# Nanobody variants against a bacterial HNH domain-containing protein

The target, a bacterial HNH domain-containing protein or one domain of it: MNDYEIDYSKYPNLEQEEESEKCALCEREKRLSFHHLIPKKMHRRKNFLKKFGKEEMKKRGIRVCRKCHSTIHKFWDEKTLGETYNTKEKLMETEEMQKFVTWVKKVR

The starting nanobody, numbered sequentially along its chain: QLQLVESGGGLVQAGGSLRLSCTASGSIFIAGWFRQGPGKEREFVAYILFEIGFTYYADSVKGRFTISRDNAKNTLYLQMNSLKSEDTAVYYCAAVGLTGSNDDVWGKGTRVTVSS

Computed backbone of the complex, before any changes:
């Protein structure tokens, strides 16, 4: 299931508004989408609701390019993302993200 | 320091096939192929995440090129099919090691020439 894939057709003016905005992870100027740091599939779980609250889980996210967004979901499943890597800082502290972010700047 | 050696380049006719290899001196986290054609800037071709086998391709090579790896041999491959004259380039492998620096290292390149 590819819930993290972005349908850019829903956002017809996004290209103009997003061209000056940098990806929160790799800092490249690309078309961006919203990554829920606590993935939507976790929002109904009792332990997540108790720990974070529904409104915080809806709001907690970062704007990232397609390559960073899809790669986050290749590195970790949604439970691990929600439990362990639920902030930008925690994602960027991982060797996986540091290595990938450095690499992806060369992919253009 | 991780070291990379490419091989497999050569002259091939349009429509033909060629297989490139890149052997690393140690374990790889991510590796890929880049190419630089005559008078052009170096461009991305494909990469692979070694642990899970996830691959990603430039649009210009999708369906024609296949990247793969052999974890036990620390080796990266590029199978190039349906070659076109615009695929003529020096092909470089690049990688980030599983341990050590987050910086990529590069091979010296292998030349591929596609004749009409």
């Amino acid at each position: 299931m590819n819930d993290y894939e972005i349908d850019y057709s829903k956002y017809p003016n996004l290209e103009q508004e997003e061209e000056s905005e940098k990806c929160a992870l790799c800092e490249r100027e690309k078309r961006l989408s919203f990554h829920h740091l606590i993935p939507k599939k976790m929002h109904r779980r009792k332990n997540f609701l108790k720990k974070f609250g529904k409104e915080e889980m809806k709001k907690r996210g970062i704007r990232v390019c397609r390559k960073c967004h899809s790669t986050i979901h290749k590195f970790w499943d949604e439970k691990t993302l929600g439990e362990t890597y639920n902030t930008k800082e925690k994602l960027m502290e991982t060797e996986e993200m540091q290595k990938f972010v450095t690499w992806v700047k060369k992919v253009r | 320091q991780l070291q990379l050696v490419e091989s497999g380049g050569g002259l091939v006719q349009a429509g033909g096939s060629l297989r490139l290899s890149c052997t690393a001196s140690g374990s790889i986290f991510i590796a890929g192929w880049f190419r630089q054609g005559p008078g052009k800037e170096r461009e991305f071709v494909a990469y692979i995440l070694f642990e899970i086998g996830f691959t990603y391709y430039a649009d210009s090579v999708k369906g024609r090129f296949t990247i793969s790896r052999d974890n036990a041999k620390n080796t990266l491959y590029l199978q190039m099919n349906s070659l076109k004259s615009e695929d003529t380039a020096v092909y470089y492998c690049a990688a980030v090691g599983l341990t050590g620096s987050n910086d990529d290292v590069w091979g010296k390149g292998t030349r591929v020439t596609v004749s009409s």

All structures and binding effects described here are computed predictions; none comes from an experiment.

## F29N

The starting design is the first reference. Its F29, in CDR1, rests against target F75, E96 and K99, and this variant substitutes asparagine. It is predicted to bind far more weakly. No reliable complex emerges, possibly because a small polar amide cannot replace the ring's nonpolar packing.

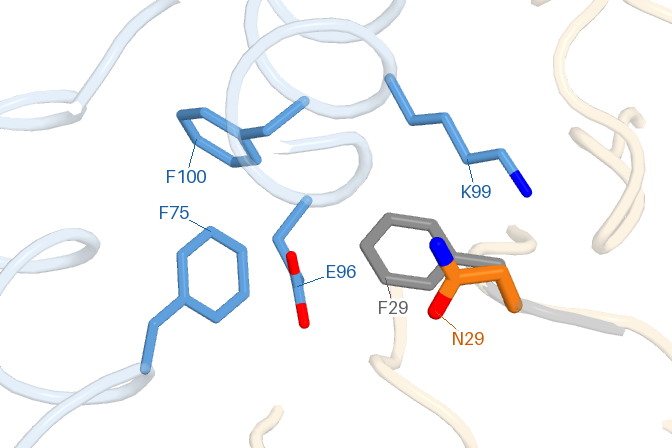
F29N overlaid on the reference pose, with the old side chain in gray, the new one in orange, and target F75, E96, K99 and F100 in blue. Dashes in these pictures mark polar contacts in a single prediction; the description keeps to bonds found in a majority of the models.

## V96I

Binder V96, in CDR3, touches target K99, and isoleucine lengthens it by one carbon. Predicted affinity is much higher, and V96I is carried forward as the new reference. I96 keeps the K99 contact and also reaches T102 and W103 on the same target helix. The extra carbon probably fills open space while preserving valine's branched shape.

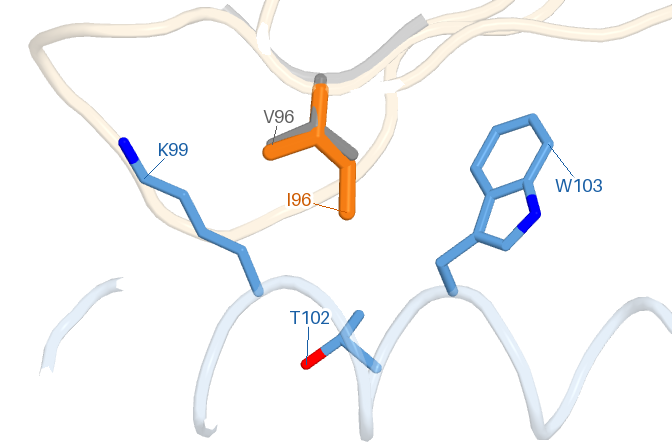
V96I with target K99, T102 and W103.

## G32K

Lysine replaces binder G32, which lies at the end of CDR1 and only grazes target W103. The variant underperforms badly in silico. Its placement on the target is uncertain, but a long, charged side chain plausibly has no room beside the tryptophan.

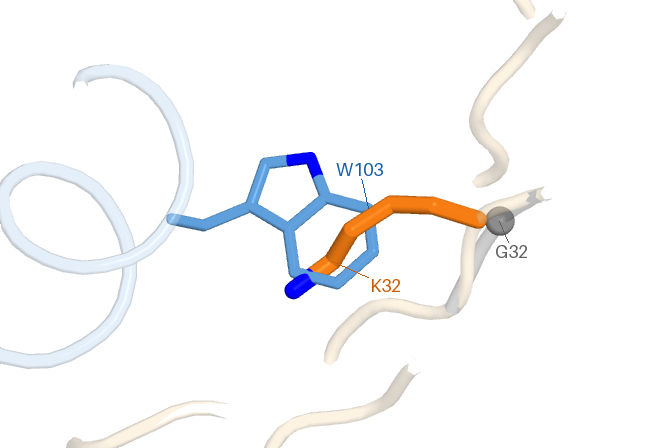
G32K superimposed on the reference pose, beside target W103.

## F54Y

In CDR2, binder F54 lies against target K74, and tyrosine adds a hydroxyl to its ring. Predicted affinity is essentially unchanged, and the reference keeps phenylalanine. Y54 makes the same contact with K74, so the hydroxyl appears to add little.

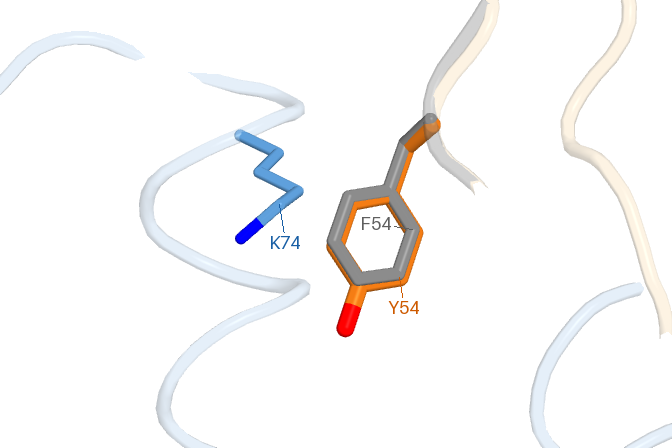
F54Y next to target K74.

## F29Y

The same hydroxyl is added to binder F29, whose ring meets target F75, E96 and K99. This variant is expected to bind much more weakly, and it has no dependable modelled pose. Taken with F29N, the result suggests that the site needs a nonpolar ring and that aromatic character alone is insufficient.

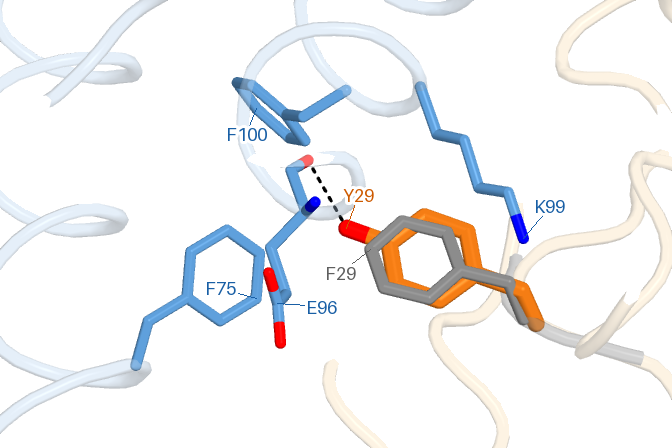
F29Y among target F75, E96, K99 and F100.

## G32Y

Binder G32, in marginal contact with target W103, becomes tyrosine. The prediction scores far below the reference and gives no trustworthy arrangement of the chains. Lysine and tyrosine differ in chemistry but are both large, so crowding near W103 or within the nanobody is the likely shared problem.

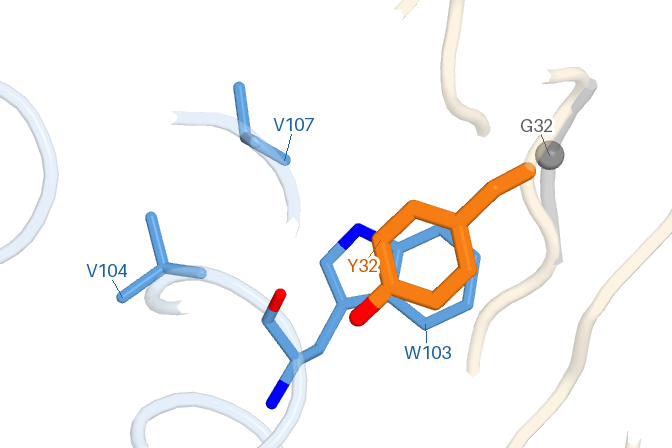
G32Y placed on the reference pose, with target W103, V104 and V107.

## A94F

At the base of CDR3, binder A94 presents its methyl group to target W103. Substituting phenylalanine is expected to hurt binding greatly. The complex cannot be modelled with confidence; one explanation is that a broad, rigid ring takes up space that W103 needs.

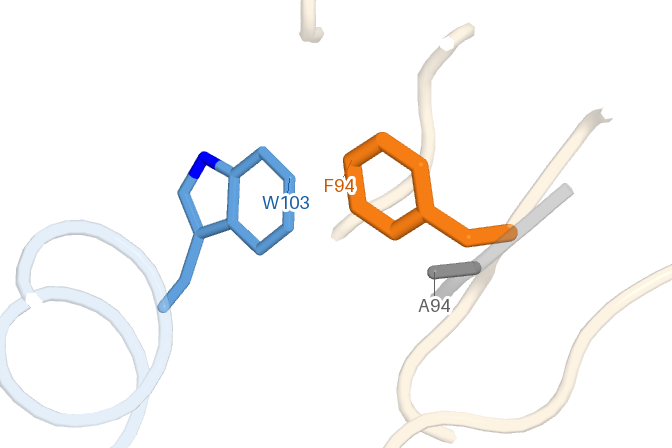
A94F beside target W103.

## N102D

Binder N102, in CDR3, hydrogen-bonds to target Q98 and touches K99. Aspartate keeps its shape and adds a negative charge. Predicted affinity is far lower, with no convincing bound structure. Aspartate's side chain cannot donate a hydrogen bond, which may matter for Q98, and nearby target E95 could repel it.

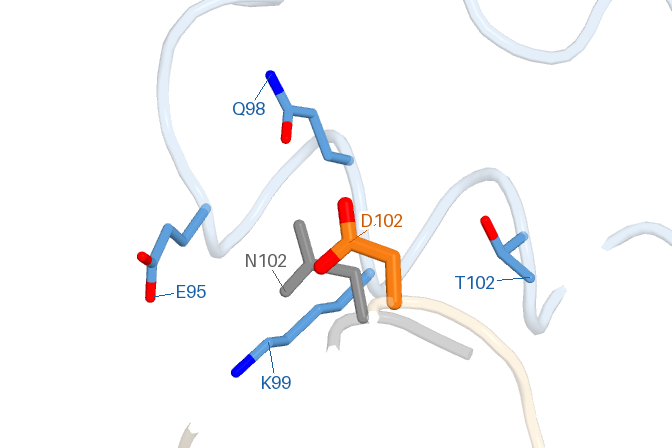
N102D with target E95, Q98, K99 and T102.

## A31E

Glutamate replaces binder A31, a CDR1 residue that just brushes target W103. The variant is predicted to bind more weakly. E31 remains at the fringe of W103, while neighbouring binder I30 loses contact with target F100. Accommodating the larger, charged residue may shift the loop.

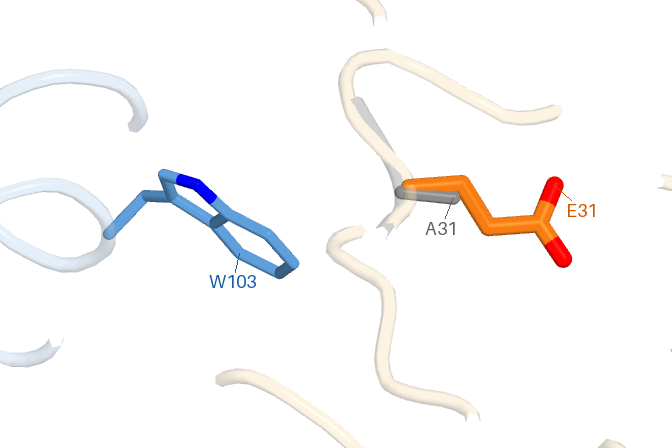
A31E near target W103, with the reference binder overlaid on the variant's pose.

## F54K

Lysine takes the place of binder F54, whose ring leans on target K74. This substitution underperforms the reference in silico. K54 hardly reaches K74, and binder Y56 loses its hydrogen bond to target K67. Repulsion from these target lysines is a reasonable explanation.

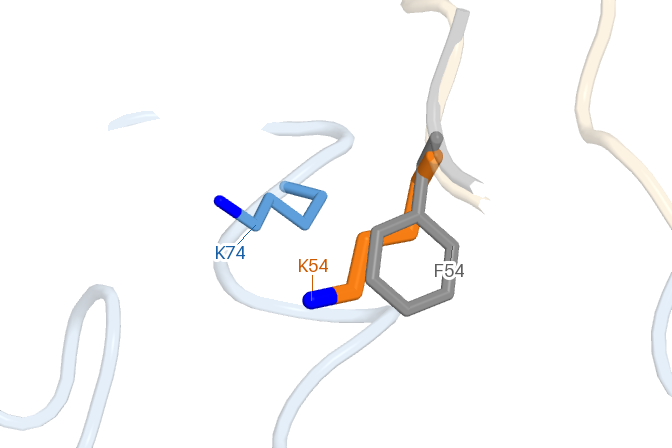
F54K alongside target K74.

## Y47M

Binder Y47, at the start of CDR2, spans target F100, W103 and V107. With methionine in its place, predicted affinity is lower. M47 retains only the W103 contact, suggesting that a slender, flexible chain covers this hydrophobic patch less well than a broad ring.

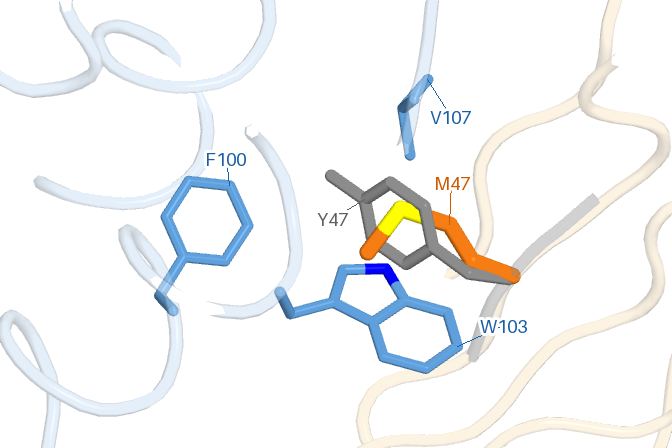
Y47M with target F100, W103 and V107, the reference binder superimposed on the variant's pose.

## G97D

In CDR3, binder G97 hydrogen-bonds through its backbone to target K99, and this variant gives it an aspartate side chain. The substitution is expected to hurt. The backbone bond survives and no salt bridge appears, so the contacts do not explain the loss. Glycine's conformational freedom may suit this loop.

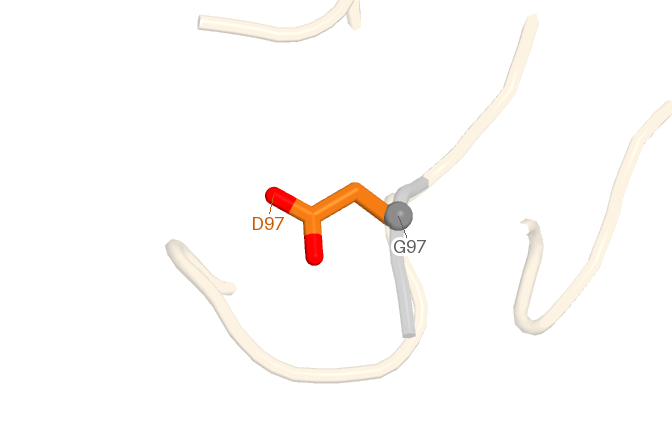
G97D with the reference binder laid over the variant's pose and no target residue close enough to draw.

## A94R

Binder A94, in contact with target W103, becomes arginine. In silico the variant scores about level with the reference, which retains alanine. R94 hydrogen-bonds to the backbone of target T102 and W103 and lies along W103 and K106. However, its positive charge sits near that of K106, and binder Y47 loses contact with target V107, so gains and costs may cancel. Unlike phenylalanine, arginine can presumably bend to fit.

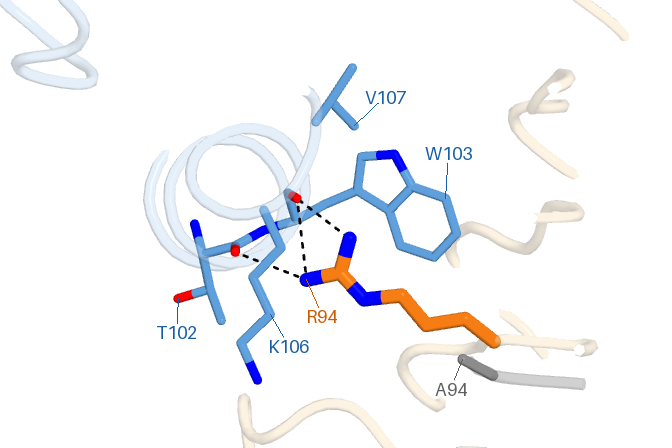
A94R among target T102, W103, K106 and V107.

## D104Q

Near the end of CDR3, binder D104 touches target K106 and forms a salt bridge with it. Glutamine removes the charge. Binding is predicted to stay about the same, and the substitution is not carried forward. Q104 rests against target W103 and K106. Either the added packing offsets the lost salt bridge, or that bridge contributes little.

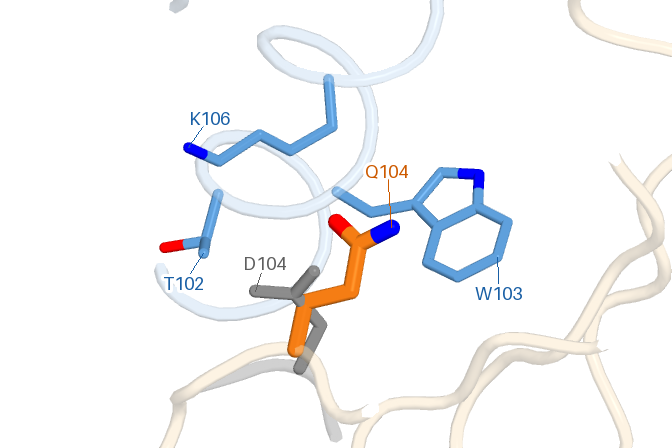
D104Q with target T102, W103 and K106.

## F54D

Aspartate replaces the ring of binder F54 next to target K74. The variant is predicted to bind more tightly, and F54D joins V96I in the reference. D54 still touches K74 and forms salt bridges with target K67 and K74, while binder I52 gains contact with target F75.

Charge complementarity would account for the whole series here: tyrosine is neutral in effect, lysine unfavourable and aspartate favourable. The hydrogen bond from binder Y56 to K67 disappears, as it does with F54K, so its loss alone is unlikely to decide either outcome.

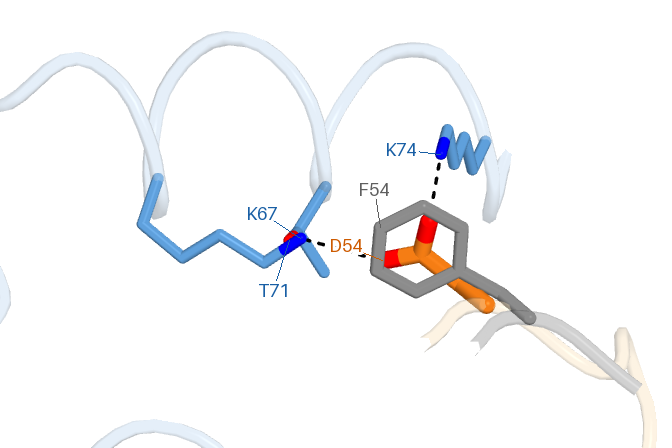
F54D with target K67, T71 and K74.

## I30L

Binder I30, in CDR1, sits against target F100 and W103. Leucine has the same size but branches one carbon farther from the backbone. Its predicted affinity is lower than the reference's, so isoleucine stays. L30 touches W103 but loses F100, and binder I96 no longer reaches target T102. Side-chain shape seems to matter here, with effects that extend to CDR3.

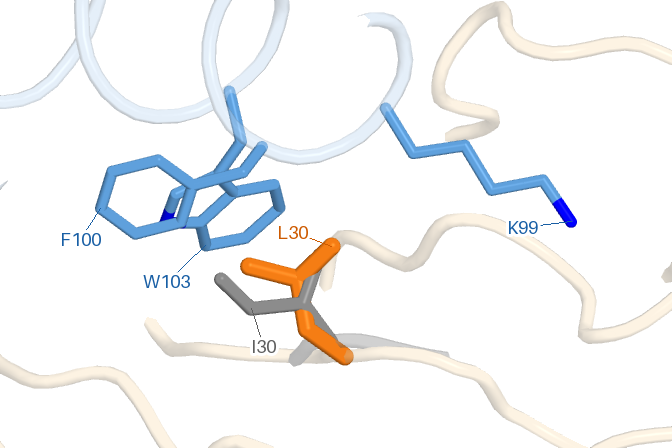
I30L with target K99, F100 and W103.

## V96I and F54D together

The best design overall carries V96I and F54D. It is predicted to bind far more tightly than the starting nanobody, although confidence in its modelled interface is only moderate.

Final sequence: QLQLVESGGGLVQAGGSLRLSCTASGSIFIAGWFRQGPGKEREFVAYILFEIGDTYYADSVKGRFTISRDNAKNTLYLQMNSLKSEDTAVYYCAAIGLTGSNDDVWGKGTRVTVSS

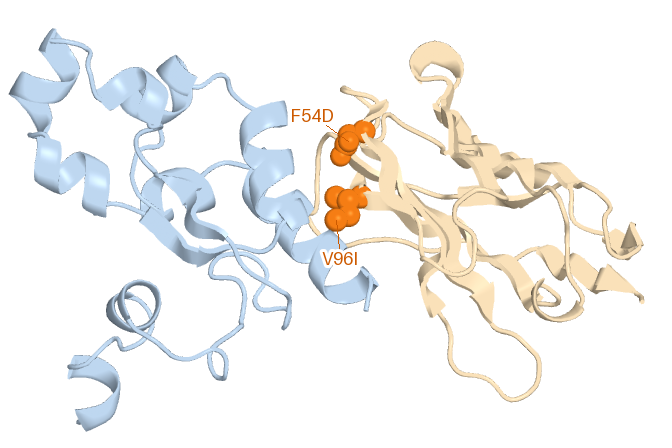
The whole final complex, with the target in pale blue, the binder in pale orange, and the V96I and F54D side chains as orange spheres.

## What the predictions favour

The predictions favour close nonpolar packing over the target's helical F75, F100, W103 and V107. Among the binder residues compared, that means phenylalanine at 29, isoleucine at 30 and 96, and tyrosine at 47. Binder F34, F44, L49 and I52 also cover this surface, but their preferences are untested.

Around that patch, the models favour aspartate at binder position 54, facing target K67 and K74. They also favour keeping binder N102 against target Q98, and binder G97, whose backbone bonds to target K99. A nearby lysine does not guarantee that an acid helps: aspartate at binder 97 or 102 lowers predicted affinity, and glutamine does about as well as aspartate at 104.

The binder changes to avoid, on these predictions, are added polarity at 29, glutamate at 31, large side chains at 32 and positive charge at 54. Position 94 tolerates flexible arginine but not a rigid phenyl ring. Even hydrophobic exchanges such as I30L and Y47M are expected to hurt, and both give up contact with target F100.